A nanobody against a carrier domain-containing protein from Pseudomonadota

The surface covered by this binder is built largely from helices, with loop residues contributing along the way. It is mixed in character: greasy side chains lie between positively charged ones, with a few small polar groups among them. The target is a carrier domain-containing protein from Pseudomonadota, and the chain used here may be only one domain of it. Carrier domains typically hold reaction intermediates on a flexible arm attached to a conserved serine. The binder is a nanobody, a single antibody domain that makes contact mainly through three loops, CDR1, CDR2 and CDR3.

Structures and binding outcomes alike were computed, not measured, and would need experiments to confirm them. Numbering runs sequentially along each chain shown, so it does not follow antibody schemes.

Target sequence: MKTETMLIQILESVIGVKKVTGDTRFLDIGGNSLNLVEVLKQIKAKTGVAPSPRLFFDKTRSTVAALSAEIDTLREMSSAAAPVAG

Starting binder sequence: QVQLQESGGGSVQPGGSLTLSCAASGYTDNIYIYGWFRQAPGKENEGVAAIQPEDGIITYADSVKGRFTISRDNAKDTVYLRMNSLKPEDTAIYYCASVGDDDEEDGWFPYWGQGTQVTVSS

Predicted starting complex, target first:
């Protein structure tokens, strides 16, 4: 599953919204500190990594596309040094 | 790692008040979010309130806005949830959670306390 698709599914489920796209920013769809806790939990459960919570509140780096790219970067770094689990 | 200890739960009548406390210990310097969550019997875990220690930004679930207040003791690693105008639907086990601002290894998991029971009934 493409990371962006996975993140869209998590955001739609946790925040309870529809029509999330790569250009969508976390705060613009009702993202906040409260639902971010569950979003990070689900990202970690599915990918073994989690991006910094600060990125989700960043005006330019909190789009789904930007967060997905960060998740991919963290996964590549983790995969190069660690076993598959997680 | 972070340890979280909730306290202050109990039984009250509808309309009553309780204040929950969450004491954090361990590696608390980089905690970015404290949150309160609750799980009622037969229901999924629900977010209640969150606070960002650095900026003081606070978020509430719609179901508790105007009734609950989250706050933090600046001198201690302790977070509070003041619950007023309690309703039977507020009955749940309340959990404190924290998320660190460090993305190395396992620093991104929310840490959870053991929970404290709140019961609102006649």
């Amino acid at each position: 599953m493409k990371t962006e698709t996975m993140l869209i599914q998590i955001l739609e489920s946790v925040i309870g919204v529809k029509k999330v796209t790569g250009d969508t920013r976390f705060l613009d769809i009702g993202g906040n500190s409260l639902n971010l806790v569950e979003v990070l939990k689900q990202i970690k459960a599915k990918t073994g990594v989690a991006p910094s919570p600060r990125l989700f509140f960043d005006k330019t780096r909190s789009t789904v596309a930007a967060l997905s790219a960060e998740i991919d970067t963290l996964r590549e770094m983790s995969s190069a040094a660690a076993p598959v689990a997680g | 790692q972070v340890q979280l200890q909730e306290s202050g739960g109990g039984s009250v009548q509808p309309g009553g008040s309780l204040t929950l406390s969450c004491a954090a210990s361990g590696y608390t310097d980089n905690i970015y979010i404290y949150g309160w969550f609750r799980q009622a019997p037969g229901k999924e875990n629900e977010g209640v309130a969150a606070i960002q220690p650095e900026d003081g930004i606070i978020t509430y679930a719609d179901s508790v806005k105007g009734r609950f207040t989250i706050s933090r003791d600046n001198a201690k690693d302790t977070v509070y949830l003041r619950m007023n105008s309690l309703k039977p639907e507020d009955t749940a086990i309340y959990y404190c959670a924290s998320v660190g601002d460090d993305d190395e290894e396992d620093g991104w998991f929310p840490y959870w306390g053991q929970g404290t029971q709140v019961t609102v009934s006649s």

In the starting model, binder Tyr32 (CDR1) lay against target Pro53, Arg54 and Phe57, while Ile33 met target Ser33. From CDR2, Ala50 packed against target Ser33 and Leu34, Gln52 hydrogen-bonded to Ser33, Glu54 formed a salt bridge with Arg54, and Thr59 touched Asn32 and Leu34. From CDR3, Val99 packed on target Val37 and Pro53, Asp101 engaged Ser52 and Arg54, Trp108 covered Ala50, Ser52 and Pro53, Phe109 met Lys44, and Pro110 met Lys41. Framework Phe37 sat on Leu34 and Val37. Each trial below made one substitution in the parent sequence, meaning the best design up to that point.

Trial 1. On the matter of p.Val99Ala, in CDR3, binding was predicted to suffer. Val99 had packed on target Val37 and Pro53; Ala99 held no lasting contact, and the binder shifted on the surface. Trp108 gained contacts with Ser33 and Leu36, but Tyr32 lost Pro53 and Phe57. Alanine is probably too small to fill valine's place. The parent sequence stayed as it was.

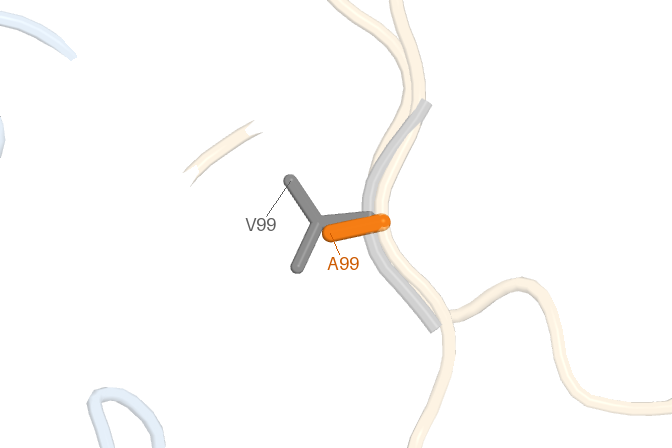
Close-up of p.Val99Ala, old side chain gray and new one orange, with the old binder laid onto the new pose and no target residue near enough to be drawn in blue. Throughout, dashed lines are the polar contacts of just the one model drawn; the discussion ignores those that don't recur across predictions.

Trial 2. Benchmarked against the parent sequence, the p.Trp108Ala variant was predicted to rank higher for binding. In CDR3, Trp108 had covered target Ala50, Ser52 and Pro53. Ala108 gave up that packing and made a backbone-to-backbone hydrogen bond with target Ala50. The lost contacts alone would not suggest a gain; perhaps the bulky tryptophan fitted poorly here. Ala108 was carried forward into the parent sequence.

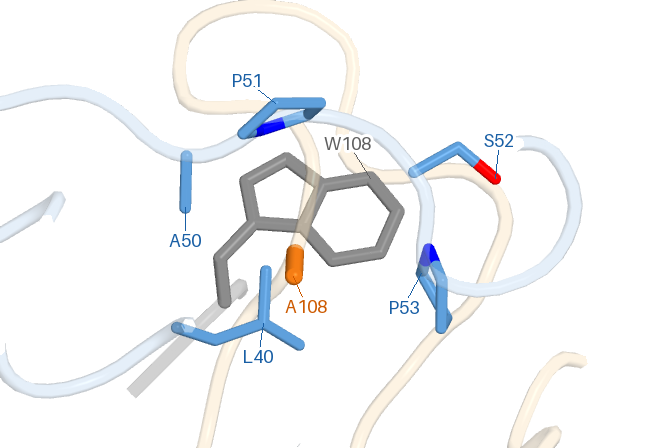
Close-up of p.Trp108Ala, with target Leu40, Ala50, Pro51, Ser52 and Pro53.

Trial 3. When p.Gln52Asn was put into the binder, predicted affinity for the target fell sharply. In CDR2, Gln52 had hydrogen-bonded to target Ser33, whereas Asn52 made only glancing contact with Ser33 and Phe57. Asparagine carries the same amide on a shorter side chain, so it probably falls short. Tyr32 also lost Phe57, and Asp101 lost its packing on Arg54. Gln52 was kept.

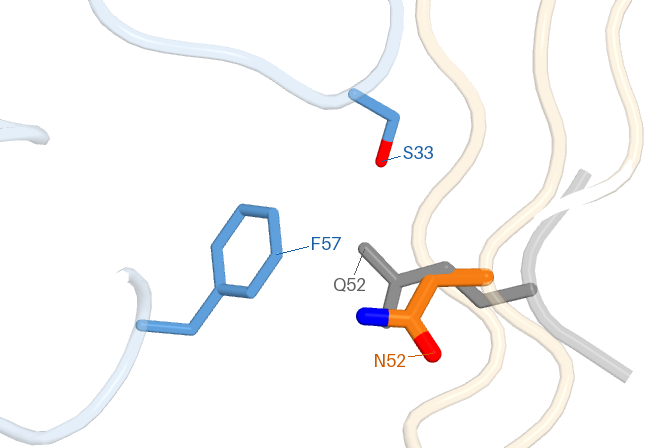
Close-up of p.Gln52Asn, with target Ser33 and Phe57.

Trial 4. Mutation: p.Tyr32Lys; predicted binding call: greatly weakened relative to the parent sequence. In CDR1, Tyr32 had packed on target Pro53, Arg54 and Phe57. The model did not place the lysine variant reliably, so its new contacts cannot be read. A likely reason is charge: lysine brings a positive group towards Arg54, which is also positive. Tyr32 was kept.

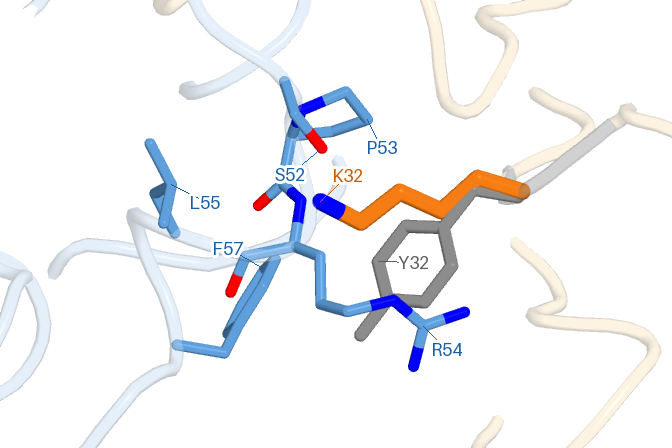
Close-up of p.Tyr32Lys, the variant laid onto the earlier design's pose, with target Ser52, Pro53, Arg54, Leu55 and Phe57.

Trial 5. The mutant p.Asp101His was classified, by prediction, as affinity-reducing. In CDR3, Asp101 had hydrogen-bonded to target Ser52 and both packed against and formed a salt bridge with Arg54. His101 kept only a light touch on Ser52. Histidine lacks aspartate's negative charge, which probably explains the loss of the partnership with Arg54. Asp101 was kept.

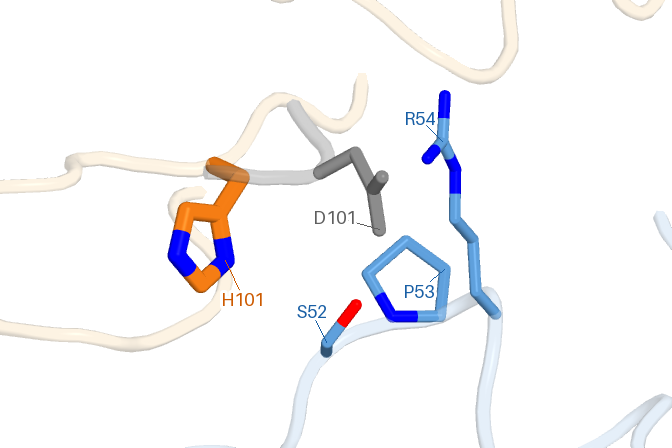
Close-up of p.Asp101His, with target Ser52, Pro53 and Arg54.

Trial 6. On the matter of p.Pro110Leu, at the far end of CDR3, binding was predicted to improve by a large margin. Pro110 had no lasting target contact in the parent sequence, whereas Leu110 packed on target Leu40 and Lys41. Its larger, flexible greasy side chain probably covers this patch better. Elsewhere, Glu104 gained packing on Ser52 and Arg54, while Asp101 exchanged packing on Arg54 for packing on Ser52. Leu110 joined Ala108 in the parent sequence.

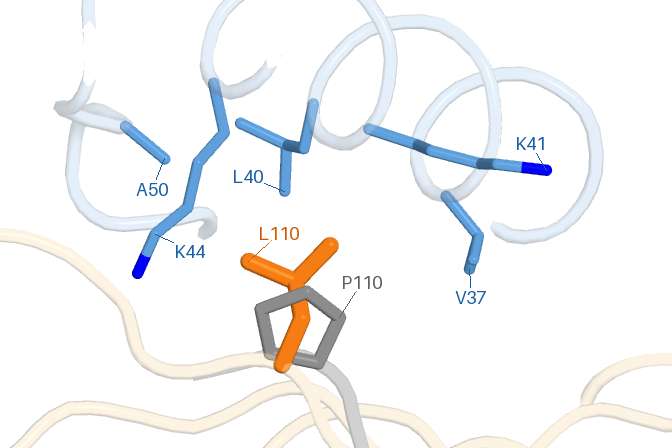
Close-up of p.Pro110Leu, with target Val37, Leu40, Lys41, Lys44 and Ala50.

Trial 7. Benchmarked against the parent sequence, the p.Pro53Thr variant was predicted to rank about equally for binding. This is the binder's own Pro53, in CDR2, not the target residue of the same number. Neither proline nor threonine made a lasting contact, which fits the flat result. In CDR3, Asp101 lost its packing on target Ser52, and Glu104 lost its packing on Ser52 and Arg54, with no evident cost. The parent sequence was retained.

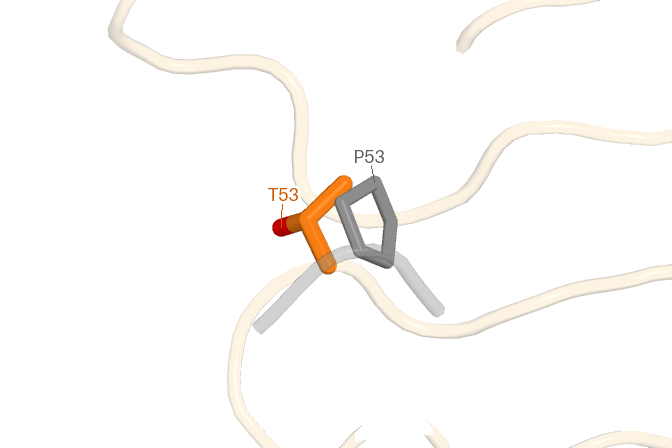
Close-up of p.Pro53Thr in the binder, with no target residue near enough to be drawn.

Trial 8. When p.Asp101Asn was put into the binder, predicted affinity for the target fell. Asn101 kept the hydrogen bond to target Ser52 and packed on Pro53, but the salt bridge with Arg54 was gone. Asparagine is close to aspartate in size but uncharged, so the missing charge is the likely reason, as it was for histidine. Glu104 also lost its contacts with Ser52, Arg54 and Arg61, which may have added to the cost. Asp101 was kept.

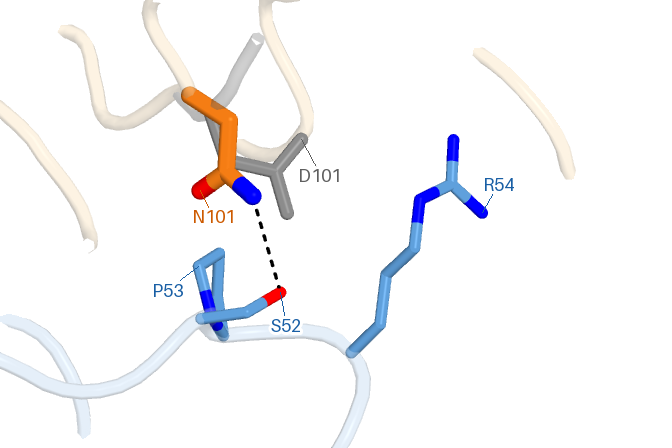
Close-up of p.Asp101Asn, with target Ser52, Pro53 and Arg54.

Trial 9. Mutation: p.Gly100Asp; predicted binding call: essentially unchanged relative to the parent sequence. Gly100, in CDR3, had only brushed target Pro53, and Asp100 made no lasting contact. Neighbouring Val99 gained packing on Leu40, and Asp101 gained packing on Pro53 and Arg54, yet no benefit followed. The new side chain probably points away from anything useful. Gly100 stayed.

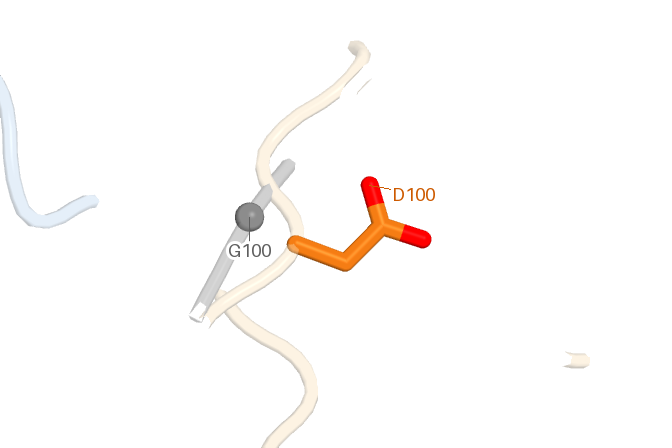
Close-up of p.Gly100Asp, with no target residue near enough to be drawn.

Trial 10. The mutant p.Val99Tyr was classified, by prediction, as strongly affinity-reducing. Val99 had packed on target Val37 and Pro53. Tyr99 touched both and added Leu40 and Ala50, but Tyr32 lost Phe57, Phe37 lost Leu34, and Asp101 lost its hydrogen bond to Ser52. Tyrosine is much larger than valine, and probably made room for itself at its neighbours' expense. Val99 was kept.

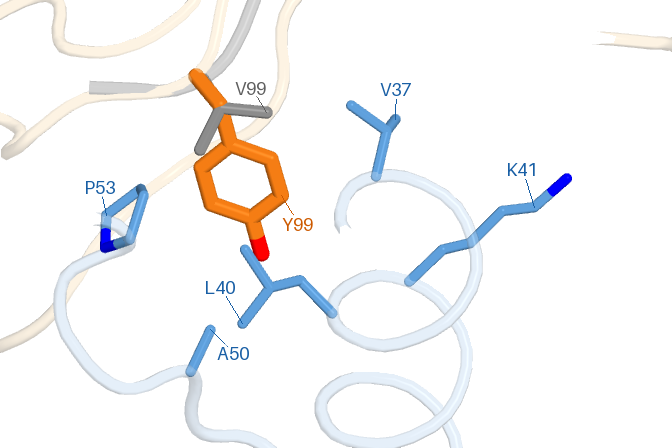
Close-up of p.Val99Tyr, with target Val37, Leu40, Lys41, Ala50 and Pro53.

Trial 11. On the matter of p.Tyr32Asn, binding was predicted to suffer. Where Tyr32 had packed on target Pro53, Arg54 and Phe57, Asn32 reached only Pro53. Asparagine is smaller and has no ring, so it probably covers too little of this patch. Asp101 and Glu104 also lost packing on Ser52, and Glu104 on Arg54, but the same losses went unpunished in trial 7. Tyr32 was kept.

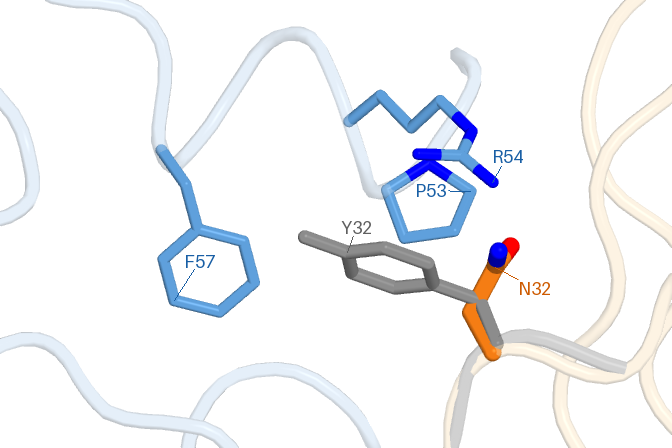
Close-up of p.Tyr32Asn, with target Pro53, Arg54 and Phe57.

Trial 12. Benchmarked against the parent sequence, the p.Leu110Ile variant was predicted to rank lower for binding. Ile110 packed on the same target residues as Leu110 had, Leu40 and Lys41. The packing losses at Asp101 and Glu104 matched those of trial 7, so they do not readily explain the drop. Isoleucine is as greasy as leucine but branches closer to the backbone, and that difference in shape may matter. Leu110 was kept.

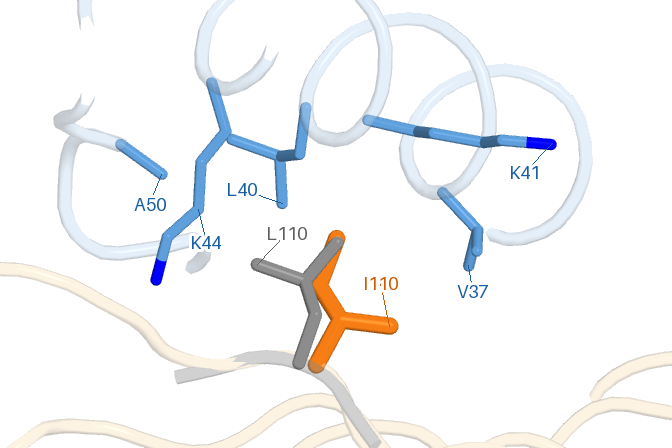
Close-up of p.Leu110Ile, with target Val37, Leu40, Lys41, Lys44 and Ala50.

Trial 13. When p.Gln52Asn was put into the binder again, now alongside Leu110, predicted affinity for the target once more fell sharply. The hydrogen bond from Gln52 to target Ser33 disappeared, and Asn52 made no lasting contact at all. The shorter side chain remains the likeliest reason. Ile33 gained packing on Val37, while Glu104 lost Ser52 and Arg54. Gln52 was kept.

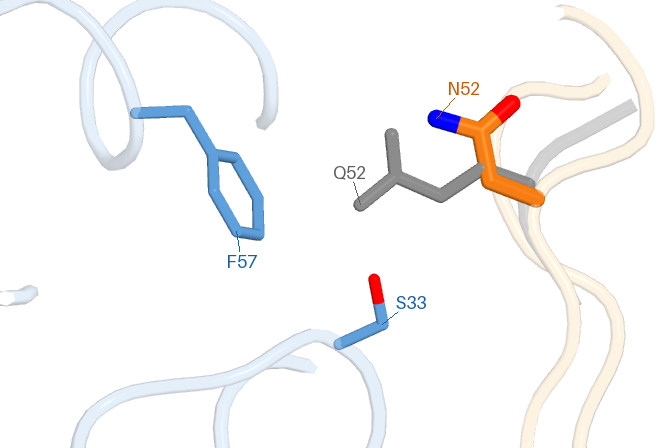
Close-up of p.Gln52Asn in trial 13, with target Ser33 and Phe57.

Trial 14. Mutation: p.Tyr32Glu; predicted binding call: about unchanged relative to the parent sequence. Glu32 gave up target Phe57 but still packed on Pro53 and Arg54, and added a salt bridge with Arg54. That attraction between opposite charges probably offset the lost aromatic packing. Nearby, Gln52 lost its hydrogen bond to Ser33 while Thr59 gained one. With no gain to carry forward, Tyr32 stayed.

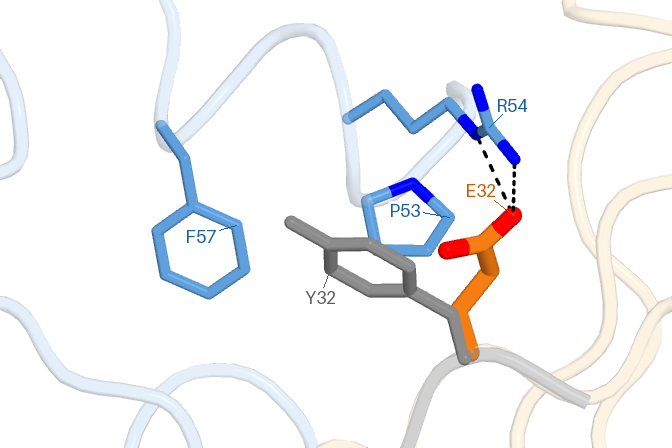
Close-up of p.Tyr32Glu, with target Pro53, Arg54 and Phe57.

Trial 15. The mutant p.Thr59Asn was classified, by prediction, as roughly affinity-neutral. In CDR2, Thr59 had packed on target Asn32 and Leu34. Asn59 kept Asn32, lost Leu34, and formed a hydrogen bond to the backbone of Ser33. A polar contact probably made up for a greasy one. Thr59 stayed.

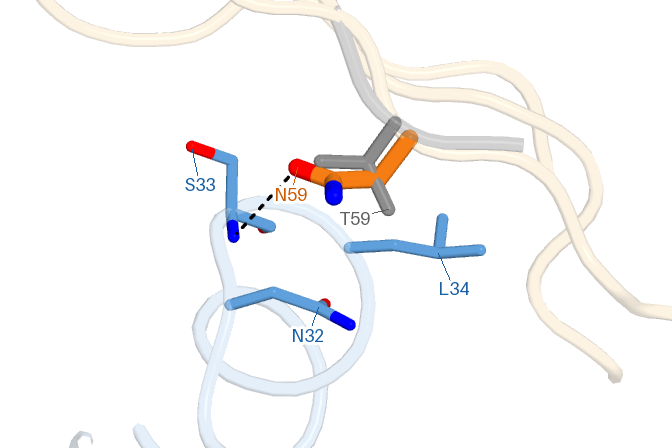
Close-up of p.Thr59Asn, with target Asn32, Ser33 and Leu34.

Trial 16. On the matter of p.Tyr32Trp, binding was predicted to suffer. Trp32 still packed on target Pro53 and Arg54 but lost Phe57, and binder Glu54 lost its salt bridge with Arg54. Tryptophan is aromatic like tyrosine but bulkier, so it may have crowded this corner. Tyr32 was kept.

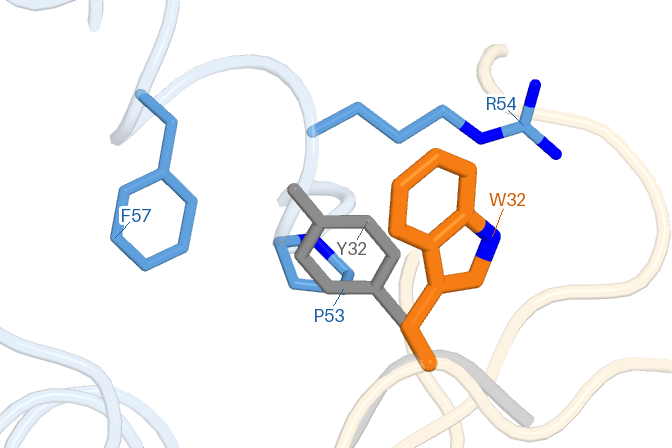
Close-up of p.Tyr32Trp, with target Pro53, Arg54 and Phe57.

Trial 17. Benchmarked against the parent sequence, the p.Glu105Asp variant was predicted to rank about equally for binding. In CDR3, both residues made only fleeting contact with target Glu70, Leu74 and Met77. The charge is the same and the side chain slightly shorter, so little was at stake. Glu105 stayed.

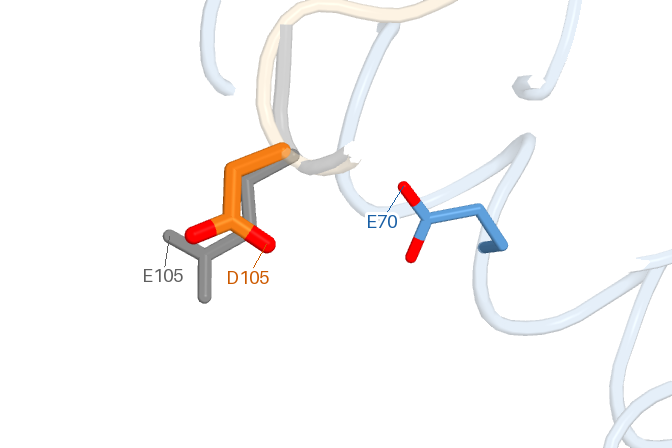
Close-up of p.Glu105Asp, with target Glu70.

Trial 18. When p.Ile57Ala was put into the binder, predicted affinity for the target held about level. Ile57, in CDR2, had no lasting target contact, and neither did Ala57. Trimming a side chain that does not meet the target would be expected to change little. Ile57 stayed.

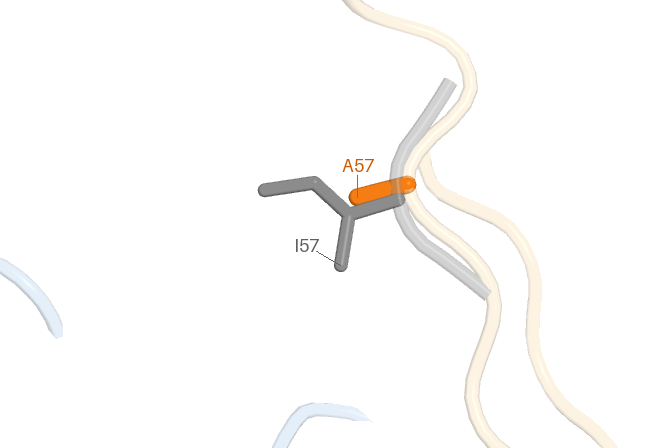
Close-up of p.Ile57Ala, with no target residue near enough to be drawn.

The best design overall was therefore the parent sequence left standing after trial 6, which carries p.Trp108Ala/p.Pro110Leu. It was predicted to bind far better than the starting binder, and its interface was modelled with confidence.

Final binder sequence: QVQLQESGGGSVQPGGSLTLSCAASGYTDNIYIYGWFRQAPGKENEGVAAIQPEDGIITYADSVKGRFTISRDNAKDTVYLRMNSLKPEDTAIYYCASVGDDDEEDGAFLYWGQGTQVTVSS

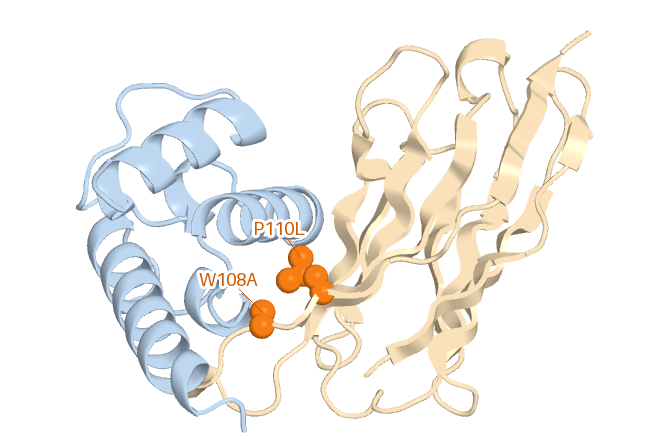
The whole final complex, target pale blue and binder pale orange, with the side chains that differ from the start shown as orange spheres.

What does this target want from a binder? Around target Ser52 and Arg54, the predictions favor a negative charge at binder position 101: neither histidine nor asparagine could replace aspartate without loss. Position 32 faces the same arginine. Tyrosine or glutamate served there about equally, while lysine, asparagine and tryptophan did not, so neither aromaticity nor size alone is enough, and a positive charge is best avoided.

Near target Ser33, the predictions favor glutamine at position 52, since asparagine did badly in both settings. The hydrogen bond is probably not the whole story, because the Glu32 variant lost it without penalty. At position 99, beside target Val37 and Pro53, a mid-sized greasy side chain such as valine is favored over small alanine or large tyrosine. Leucine is favored at position 110, against target Leu40 and Lys41, over both proline and isoleucine. At position 108, small alanine is favored over tryptophan, though the contacts do not fully say why.

Positions 53, 57, 59, 100 and 105 tolerated the single change tried at each, so they look less demanding. Ile33, Phe37, Ala50, Glu54, Glu104 and Trp112 also touch the target in the final model, but none was varied, so their importance remains open. One broader lesson is that more contacts did not always mean better predicted binding: Tyr99 gained some and fared much worse, while Ala108 gave up packing and fared better.